# Reshaping a minibinder, side chain by side chain

The target was a pyridoxamine 5'-phosphate oxidase N-terminal domain-containing protein from Thermodesulfobacteriota.

Target sequence: MTNQDLEKTVLQFMDSYTTMSLACCSEGQPWVAAVYYARDGFDLIFFSSPQSRHATFLAENPRAAATIHGDYKGWKEIKGLQLEGLVEPITGVTAKTRALTTYLLRYPFVKDFISRPGLIADGLAGKMAKIALYVFRPDYVFFVDNEVGFGKRQKLEIRNGNVI

Starting binder sequence: MKLSDDYSEEEIIRAVAEGSKVFFRERIREKRRNGEELTPEVIKELIQETIDLAPAVYNFLVR

Here is the predicted structure of the unmutated complex.
Amino acid sequence: MTNQDLEKTVLQFMDSYTTMSLACCSEGQPWVAAVYYARDGFDLIFFSSPQSRHATFLAENPRAAATIHGDYKGWKEIKGLQLEGLVEPITGVTAKTRALTTYLLRYPFVKDFISRPGLIADGLAGKMAKIALYVFRPDYVFFVDNEVGFGKRQKLEIRNGNVI
Amino acid sequence: MKLSDDYSEEEIIRAVAEGSKVFFRERIREKRRNGEELTPEVIKELIQETIDLAPAVYNFLVR
């Protein structure tokens, strides 16, 4: 498979799923959380509370790994992505607007949750935790496809959003 | 007047307008890619979706 064919396959695979298992590590302690993502190029945009365990880990150590795959009945059908890169909070009005728009294009129902602040959350239960936008920027993407070759991984190296 | 801790009123207004424009354009592109017909009724629905987006962008930026 050429890099151009592999790139197309990886991007299509990212578009076929909605969640990734995002792995992080702080002071030697690993943690993993599933997050809903929206793709912008190779970047994977997700919402999380900054107080979530994975977000607090990533604030200390932005190095992350992730996997994206289905639930397969047999080992011969296993396909998936293994990713490594950095997670950053999205700051700045332009970057937030682009990321929010990208996410809402994929998950339109989310606009109802972010446009209706709850009065009870503001009053009796305390402040509703602010959700924030994050981006996972992979440096490497490995594609596993057991139908093509057992145990083989095809690798893309990504720099500044481009395959090199 | 400060509508949020992080952004000026002008920045928020500009972002809401820009987000609406990008959303509408991408929805049109999506329908064309899917081979869907862009009837006047479909266009009106997309306009309404775009109008409904503006409060979401505003609420996210000022919250």

Nothing was measured: all structures and effects on binding are a model's predictions.

## 1. p.Leu3Asn and p.Tyr7Phe

Both substitutions fell in the N-terminal loop of the starting binder, which could not be reliably placed on the target. The modelled interaction got stronger, and this variant became the parent sequence. Phe7 rested against target Gly92, Val93 and Lys96, while Asn3 only grazed target Lys130. The less polar ring may have suited that patch, though neither substitution was tested alone.

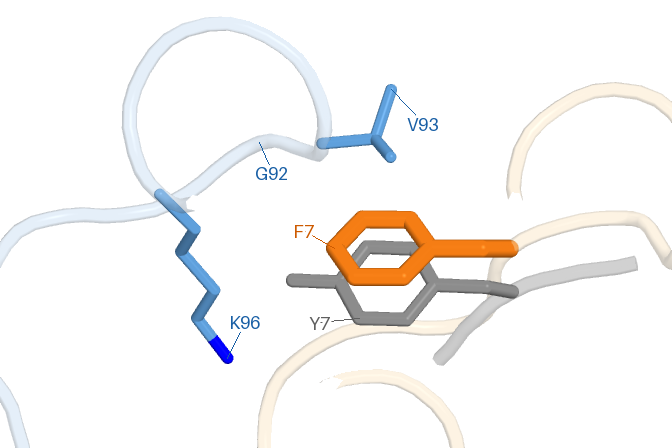
The p.Tyr7Phe site, with the old side chain gray, the new one orange, and target Gly92, Val93 and Lys96 blue. Each close-up shows one of several predicted models, with close polar atoms joined by dashes; the text follows the consensus of the predictions, so the two can differ.

## 2. p.Glu30Met

Glu30, in the binder's first helix, had no lasting target contact. Methionine left predicted binding about the same and was not kept. It brushed target Leu105, while binder Arg27 lost its hydrogen bond to that residue's backbone, possibly an even trade.

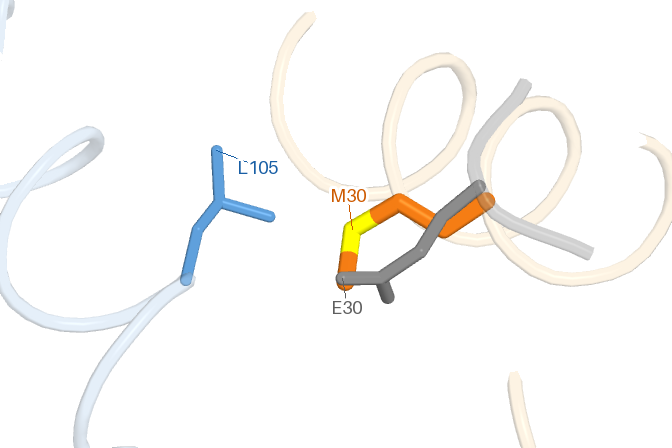
The p.Glu30Met substitution beside target Leu105.

## 3. p.Phe7Tyr and p.Ala56Asp

Binder Phe7 had touched target Gly92, Val93 and Lys96, and Ala56, in the binder's second helix, had met target Lys111 and Ile114. The variant was far inferior by the score and was dropped. Its placement became uncertain, perhaps because both substitutions brought polar groups into nonpolar contacts.

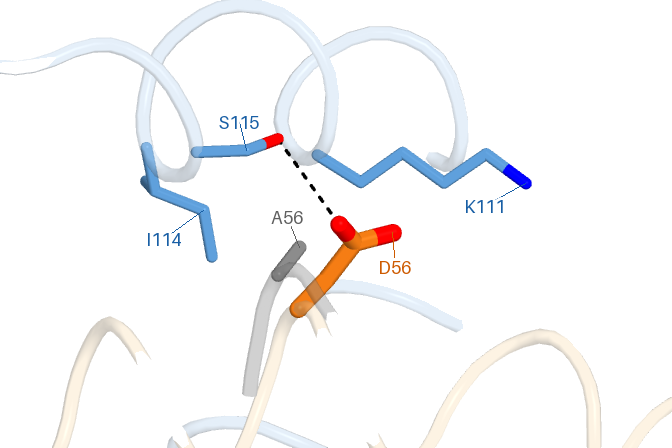
The p.Ala56Asp site with target Lys111, Ile114 and Ser115.

## 4. p.Ala56Ile and p.Phe60Tyr

A helical turn from binder Ala56, Phe60 had nestled among target Phe47, Lys96, Leu100, Ile114 and Leu133. Replacing both was predicted to weaken binding, so the parent sequence stayed. No dependable arrangement emerged. Isoleucine may have crowded its neighbours, or tyrosine's hydroxyl may have been costly to bury.

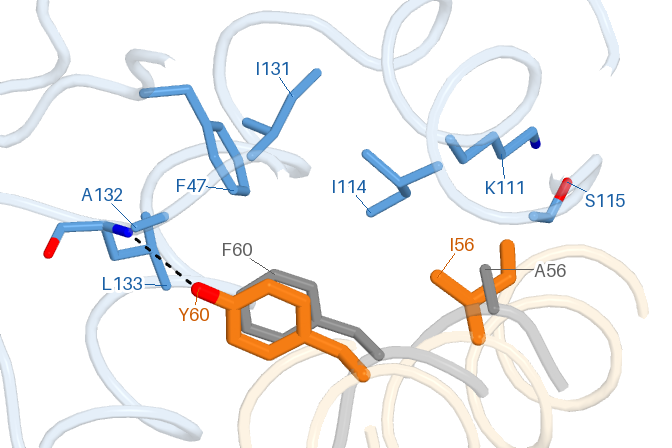
The p.Phe60Tyr and p.Ala56Ile sites with target residues including Phe47, Lys111, Ile114 and Leu133.

## 5. p.Glu26Lys and p.Phe60His

Glu26, in the binder's first helix, had leaned on target Leu105, while binder Phe60 occupied its largely hydrophobic pocket. The modelled interaction got much weaker, and the pair was discarded. The binder no longer docked convincingly. Smaller, more polar histidine probably filled the pocket poorly, although the charge reversal could also have contributed.

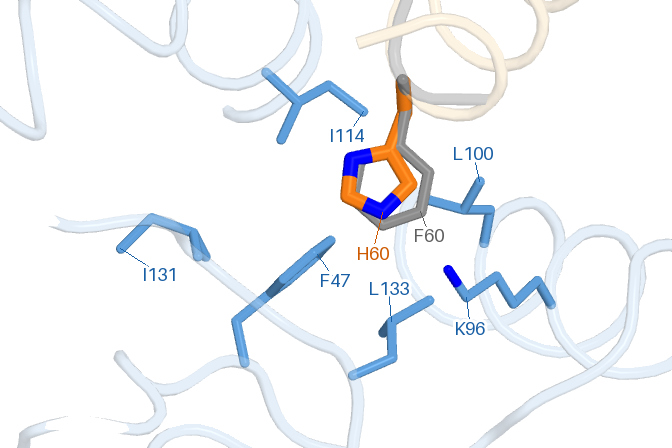
The p.Phe60His site amid target residues including Phe47, Leu100, Ile114 and Leu133.

## 6. p.Leu53His

Leu53, in the binder's second helix, had lain against target Leu104. Histidine was predicted to weaken binding greatly and was not adopted. The complex became too uncertain to assign contacts, suggesting that this particular parent sequence depended on the hydrophobic pairing of the leucines.

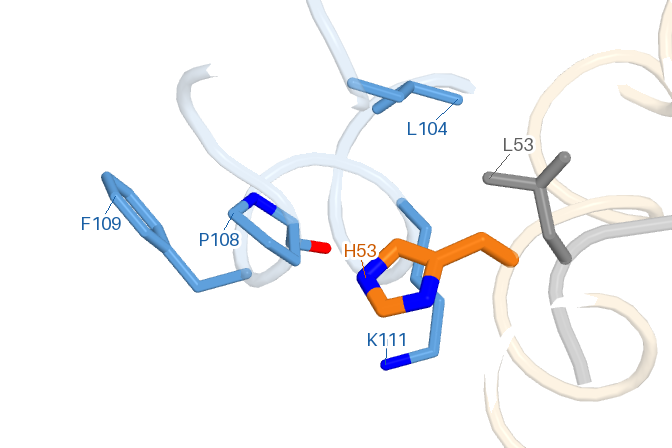
The p.Leu53His variant laid onto the earlier design's pose, with target Leu104, Pro108, Phe109 and Lys111.

## 7. p.Asp52Ser and p.Leu61Ala

On the binder's second helix, Asp52 had touched target Lys111, and Leu61 had met target Val93 and Lys96. Far inferior by the score, this variant was set aside. It had no clear binding position, plausibly because it gave up both a negative charge near lysine and hydrophobic bulk.

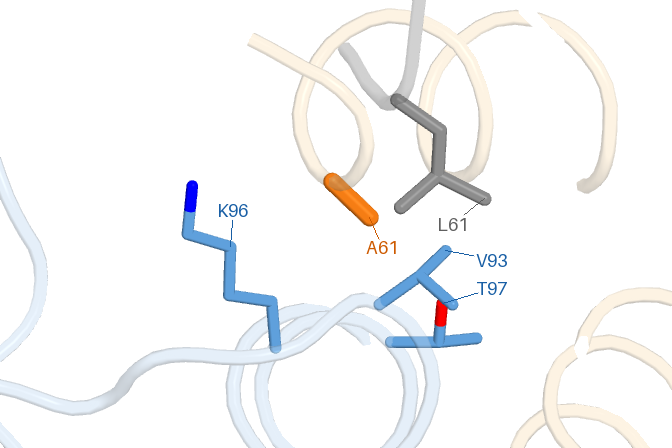
The p.Leu61Ala site facing target Val93, Lys96 and Thr97.

## 8. p.Ala56His

Binder Ala56, next to target Lys111 and Ile114, was now replaced alone. Predicted binding weakened sharply, and alanine stayed. As with aspartate and isoleucine here, the binder could not be placed reliably, suggesting little room for a larger side chain.

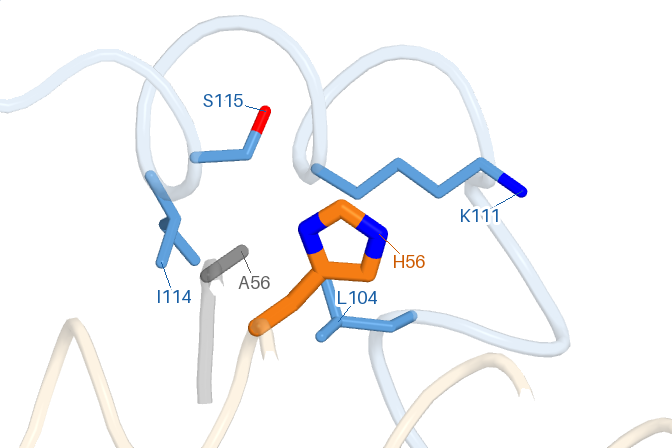
The p.Ala56His site with target Leu104, Lys111, Ile114 and Ser115.

## 9. p.Asp5Tyr

Asp5, in the binder's loop, had touched target Thr91, hydrogen-bonded to the backbone of target Gly92 and formed a salt bridge with target Lys96. The modelled interaction got weaker with tyrosine, which was rejected. Tyr5 found no stable partner, probably for want of a carboxylate. Binder Phe23 also lost contact with target Leu104, and binder Arg27 its hydrogen bond to target Leu105.

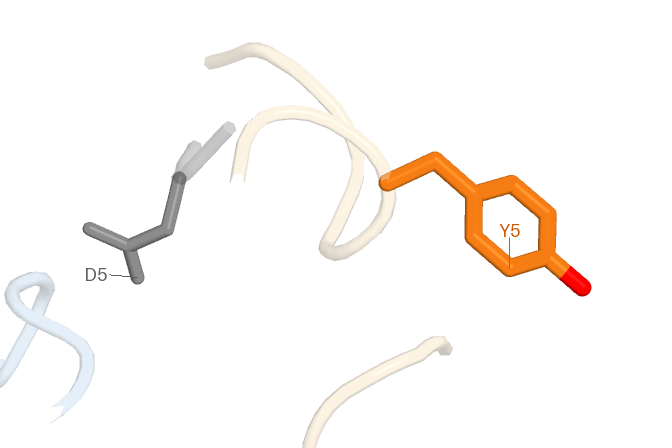
The p.Asp5Tyr site, with the old binder laid onto the new pose and no target residue close enough to draw.

## 10. p.Asp5Glu and p.Pro55Glu

Binder Asp5 had engaged target Thr91, Gly92 and Lys96, whereas Pro55, in the binder's second helix, had no regular partner. This pair was predicted to strengthen binding and was carried forward.

Glu5 preserved the loop's interactions and Glu55 reached target Ser115, although binder Phe23 and Arg27 stopped packing against target Leu104 and Leu105, respectively. Removing proline, which interrupts helical hydrogen bonding, may have helped.

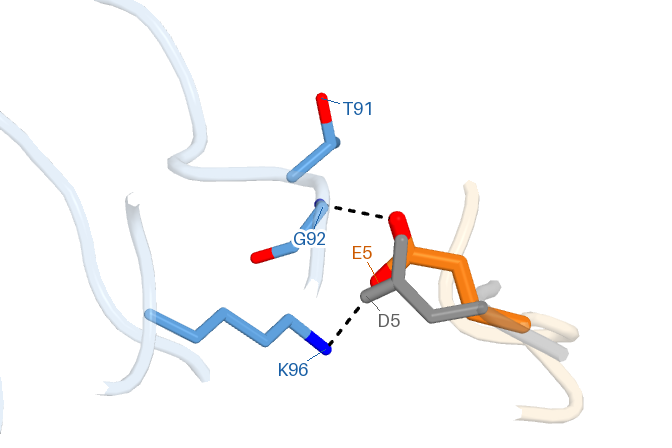
The p.Asp5Glu site with target Thr91, Gly92 and Lys96.

## 11. p.Asn59Val

Asn59, in the binder's second helix, had touched target Ile114 and hydrogen-bonded to the target backbone at Ile114 and Ser115. Valine proved superior by the score and entered the parent sequence.

It kept only the packing against target Ile114. Binder Arg27 also lost its hydrogen bond to target Leu105, and binder Arg63 its contact with target Ala129. A better hydrophobic match may have outweighed these losses, since hydrogen bonds must repay the cost of shedding water.

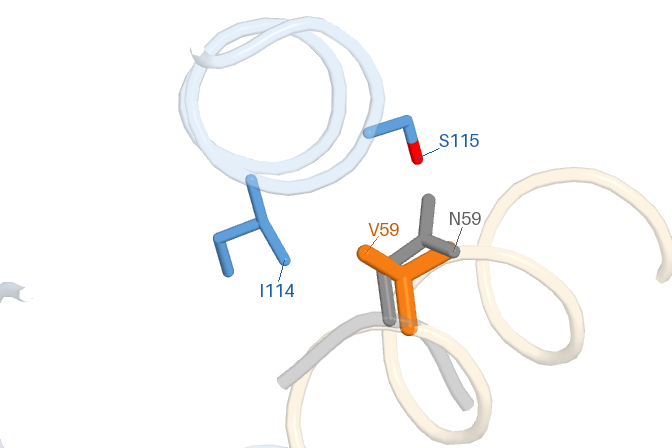
The p.Asn59Val site beside target Ile114 and Ser115.

## 12. p.Asp52Glu and p.Leu53His

Binder Asp52 and Leu53 had contacted target Lys111 and Leu104, respectively. With both replaced, the modelled interaction got stronger, and both substitutions were kept.

Glu52 added a salt bridge to target Lys111. His53 lay against target Leu104 and Thr101, hydrogen-bonding to the latter, while binder Ala56 lost touch with target Ile114. Histidine had fared badly in variant 6, so the longer acid or the intervening substitutions may have allowed it to fit.

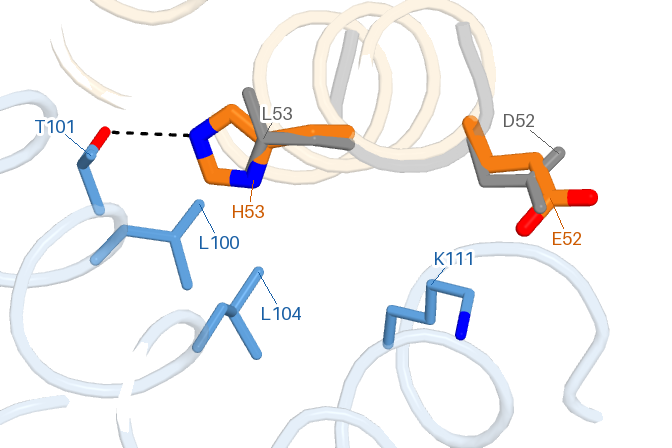
The p.Leu53His and p.Asp52Glu sites with target Leu100, Thr101, Leu104 and Lys111.

## 13. p.Glu30Met and p.Val62Thr

Neither binder Glu30 nor Val62, late in the second helix, had consistently reached the target. The variant was superior by the score and became the parent sequence. Met30 settled against target Leu105, Thr62 stayed unengaged, and binder Val57 left target Leu100. The new hydrophobic contact may have helped, but methionine alone had been neutral in variant 2, so credit remained uncertain.

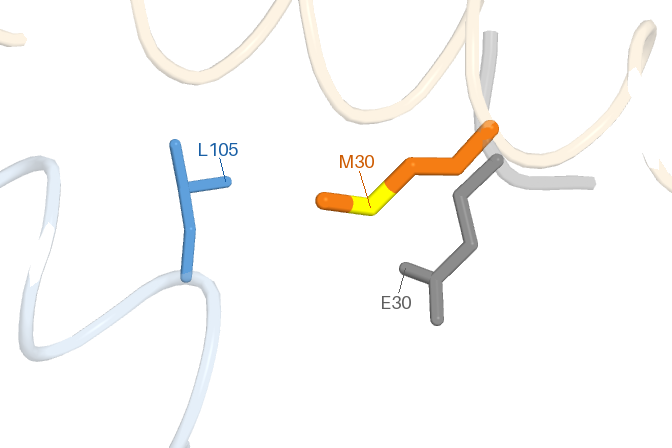
The p.Glu30Met site with target Leu105.

## 14. p.Leu46Ile

Leu46, in the binder's second helix, had no persistent target contact. Predicted binding was essentially unchanged, and leucine stayed. Ile46 was similarly hydrophobic and equally unengaged, and a new contact between binder Phe23 and target Thr101 brought no evident benefit.

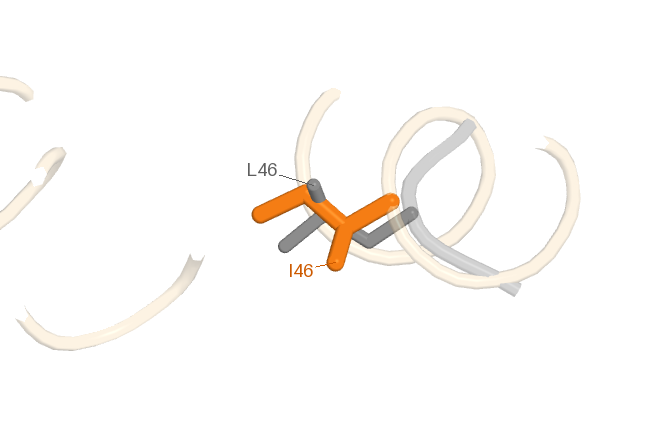
The p.Leu46Ile site, with no target residue near enough to draw.

## 15. p.Ile13Leu and p.Arg29Lys

Neither of these residues in the binder's first helix had a steady target partner. The variant was roughly level by the score and was not retained. Both replacements preserved the original chemistry and stayed off the interface, which probably explained the tie.

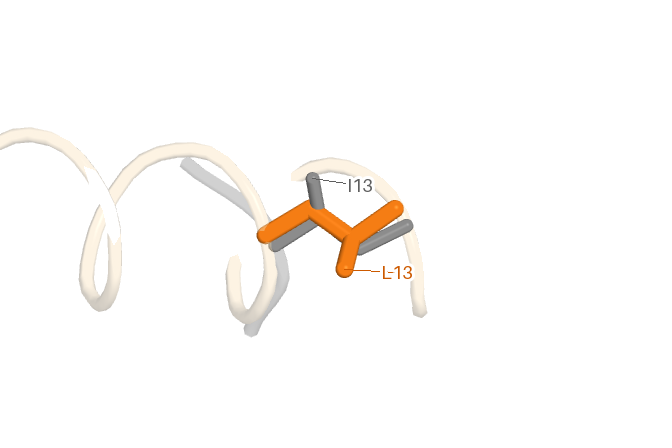
The p.Ile13Leu site, with no target residue within drawing range.

## 16. p.Phe23Pro and p.Val59Leu

Phe23, in the binder's first helix, had rested on target Leu105, and binder Val59 on target Ile114. The modelled interaction got far weaker, and neither substitution was kept.

Pro23 instead met target Thr101, and Leu59 met target Ser115. Binder Ala56 and Val57 regained contacts, but binder Phe60 lost target Lys96. Proline may have distorted the helix, though leucine's share could not be separated.

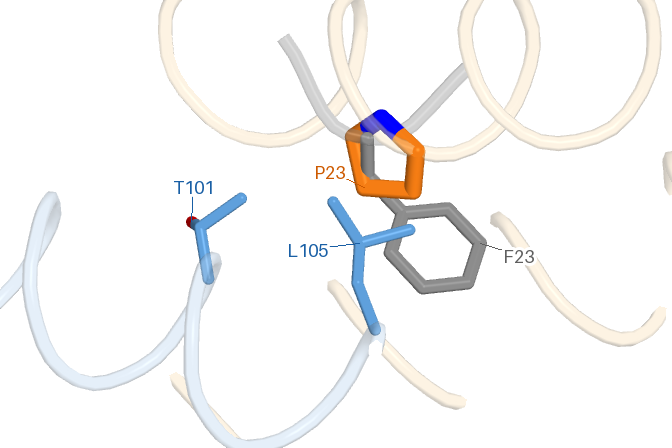
The p.Phe23Pro site with target Thr101 and Leu105.

## 17. p.Arg14Ala

Arg14, in the binder's first helix, had made no sustained target contact. Alanine made little difference to predicted binding, so the parent sequence stood. Ala14 was also unengaged, suggesting that the interface did not need this charge.

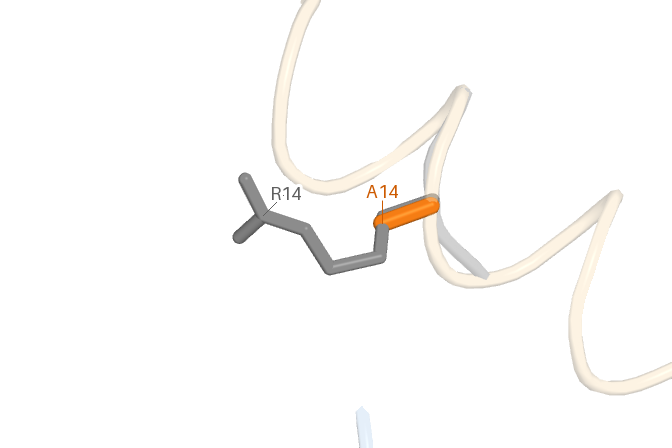
The p.Arg14Ala site, with no target residue close enough to show.

## 18. p.Phe7Ser and p.Glu52Arg

Binder Phe7 had covered target Gly92, Val93 and Lys96, while binder Glu52 paired with target Lys111. These substitutions were predicted to weaken binding and were dropped.

Ser7 held no contact, binder Glu5 lost its interactions, and Arg52 put a positive charge near target Lys111, although binder Val57 gained target Thr97 and Leu100. A loosened loop, charge repulsion or both were likely responsible.

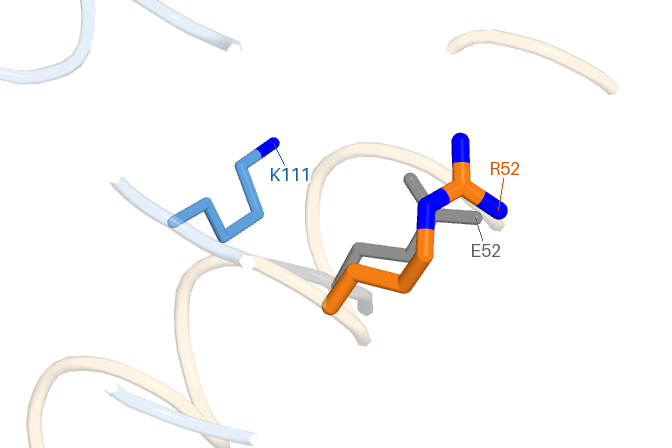
The p.Glu52Arg site beside target Lys111.

## 19. p.Phe23Lys and p.Glu52Lys

Binder Phe23 had touched target Leu105, and binder Glu52 had formed the salt bridge to target Lys111. By the score, the variant was far inferior, and it was discarded. Each lysine kept the same neighbour, but the bridge vanished and a charged side chain now lay against leucine. Either could have contributed.

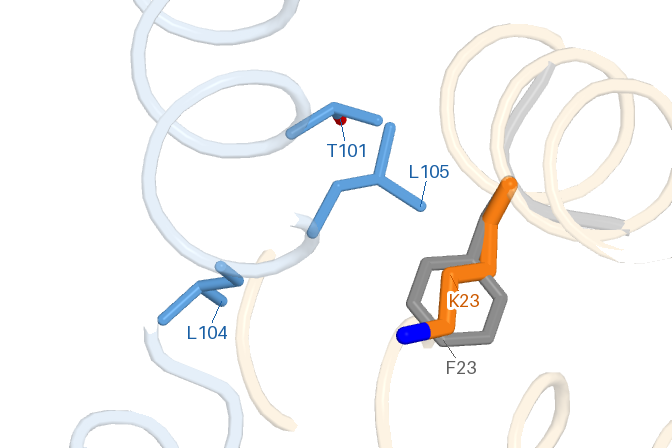
The p.Phe23Lys site with target Thr101, Leu104 and Leu105.

## The final design and the target's preferences

Variant 13 was the best overall, far superior to the start by the score and with a confidently predicted interface. It carried p.Leu3Asn, p.Asp5Glu, p.Tyr7Phe, p.Glu30Met, p.Asp52Glu, p.Leu53His, p.Pro55Glu, p.Asn59Val and p.Val62Thr.

Final binder sequence: MKNSEDFSEEEIIRAVAEGSKVFFRERIRMKRRNGEELTPEVIKELIQETIEHAEAVYVFLTR

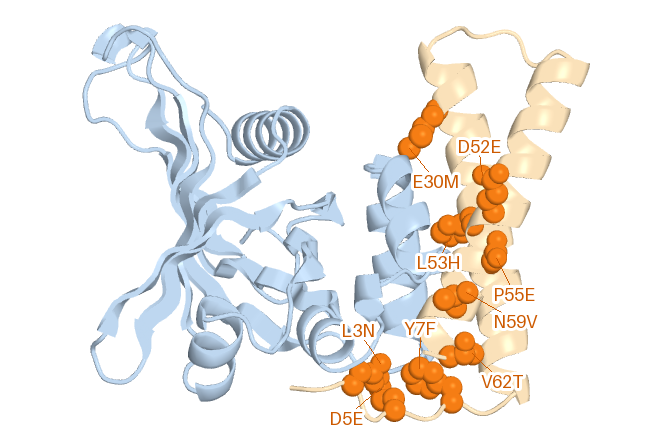
The final complex, with the target pale blue, the binder pale orange and side chains that differ from the start as orange spheres.

The predictions favored hydrophobic binder side chains across the interface: Phe60 in the pocket around target Phe47, Leu100, Ile114 and Leu133; Val59 against target Ile114; Phe7 and Leu61 by target Val93 and Lys96; and Phe23 and Met30 at target Leu105. They also favored acids at binder positions 5 and 52, facing target Lys96 and Lys111. Binder His53 offered a hydrogen bond to target Thr101, but was favored only in a later parent sequence, alongside Glu52.

The predictions argued against enlarging binder Ala56 or replacing the acid at position 5 with tyrosine. With less certainty, because the substitutions came in pairs, they disfavored polar groups at binder positions 7 and 60, a shortened side chain at 61, positive charge at 52, and proline or lysine at 23.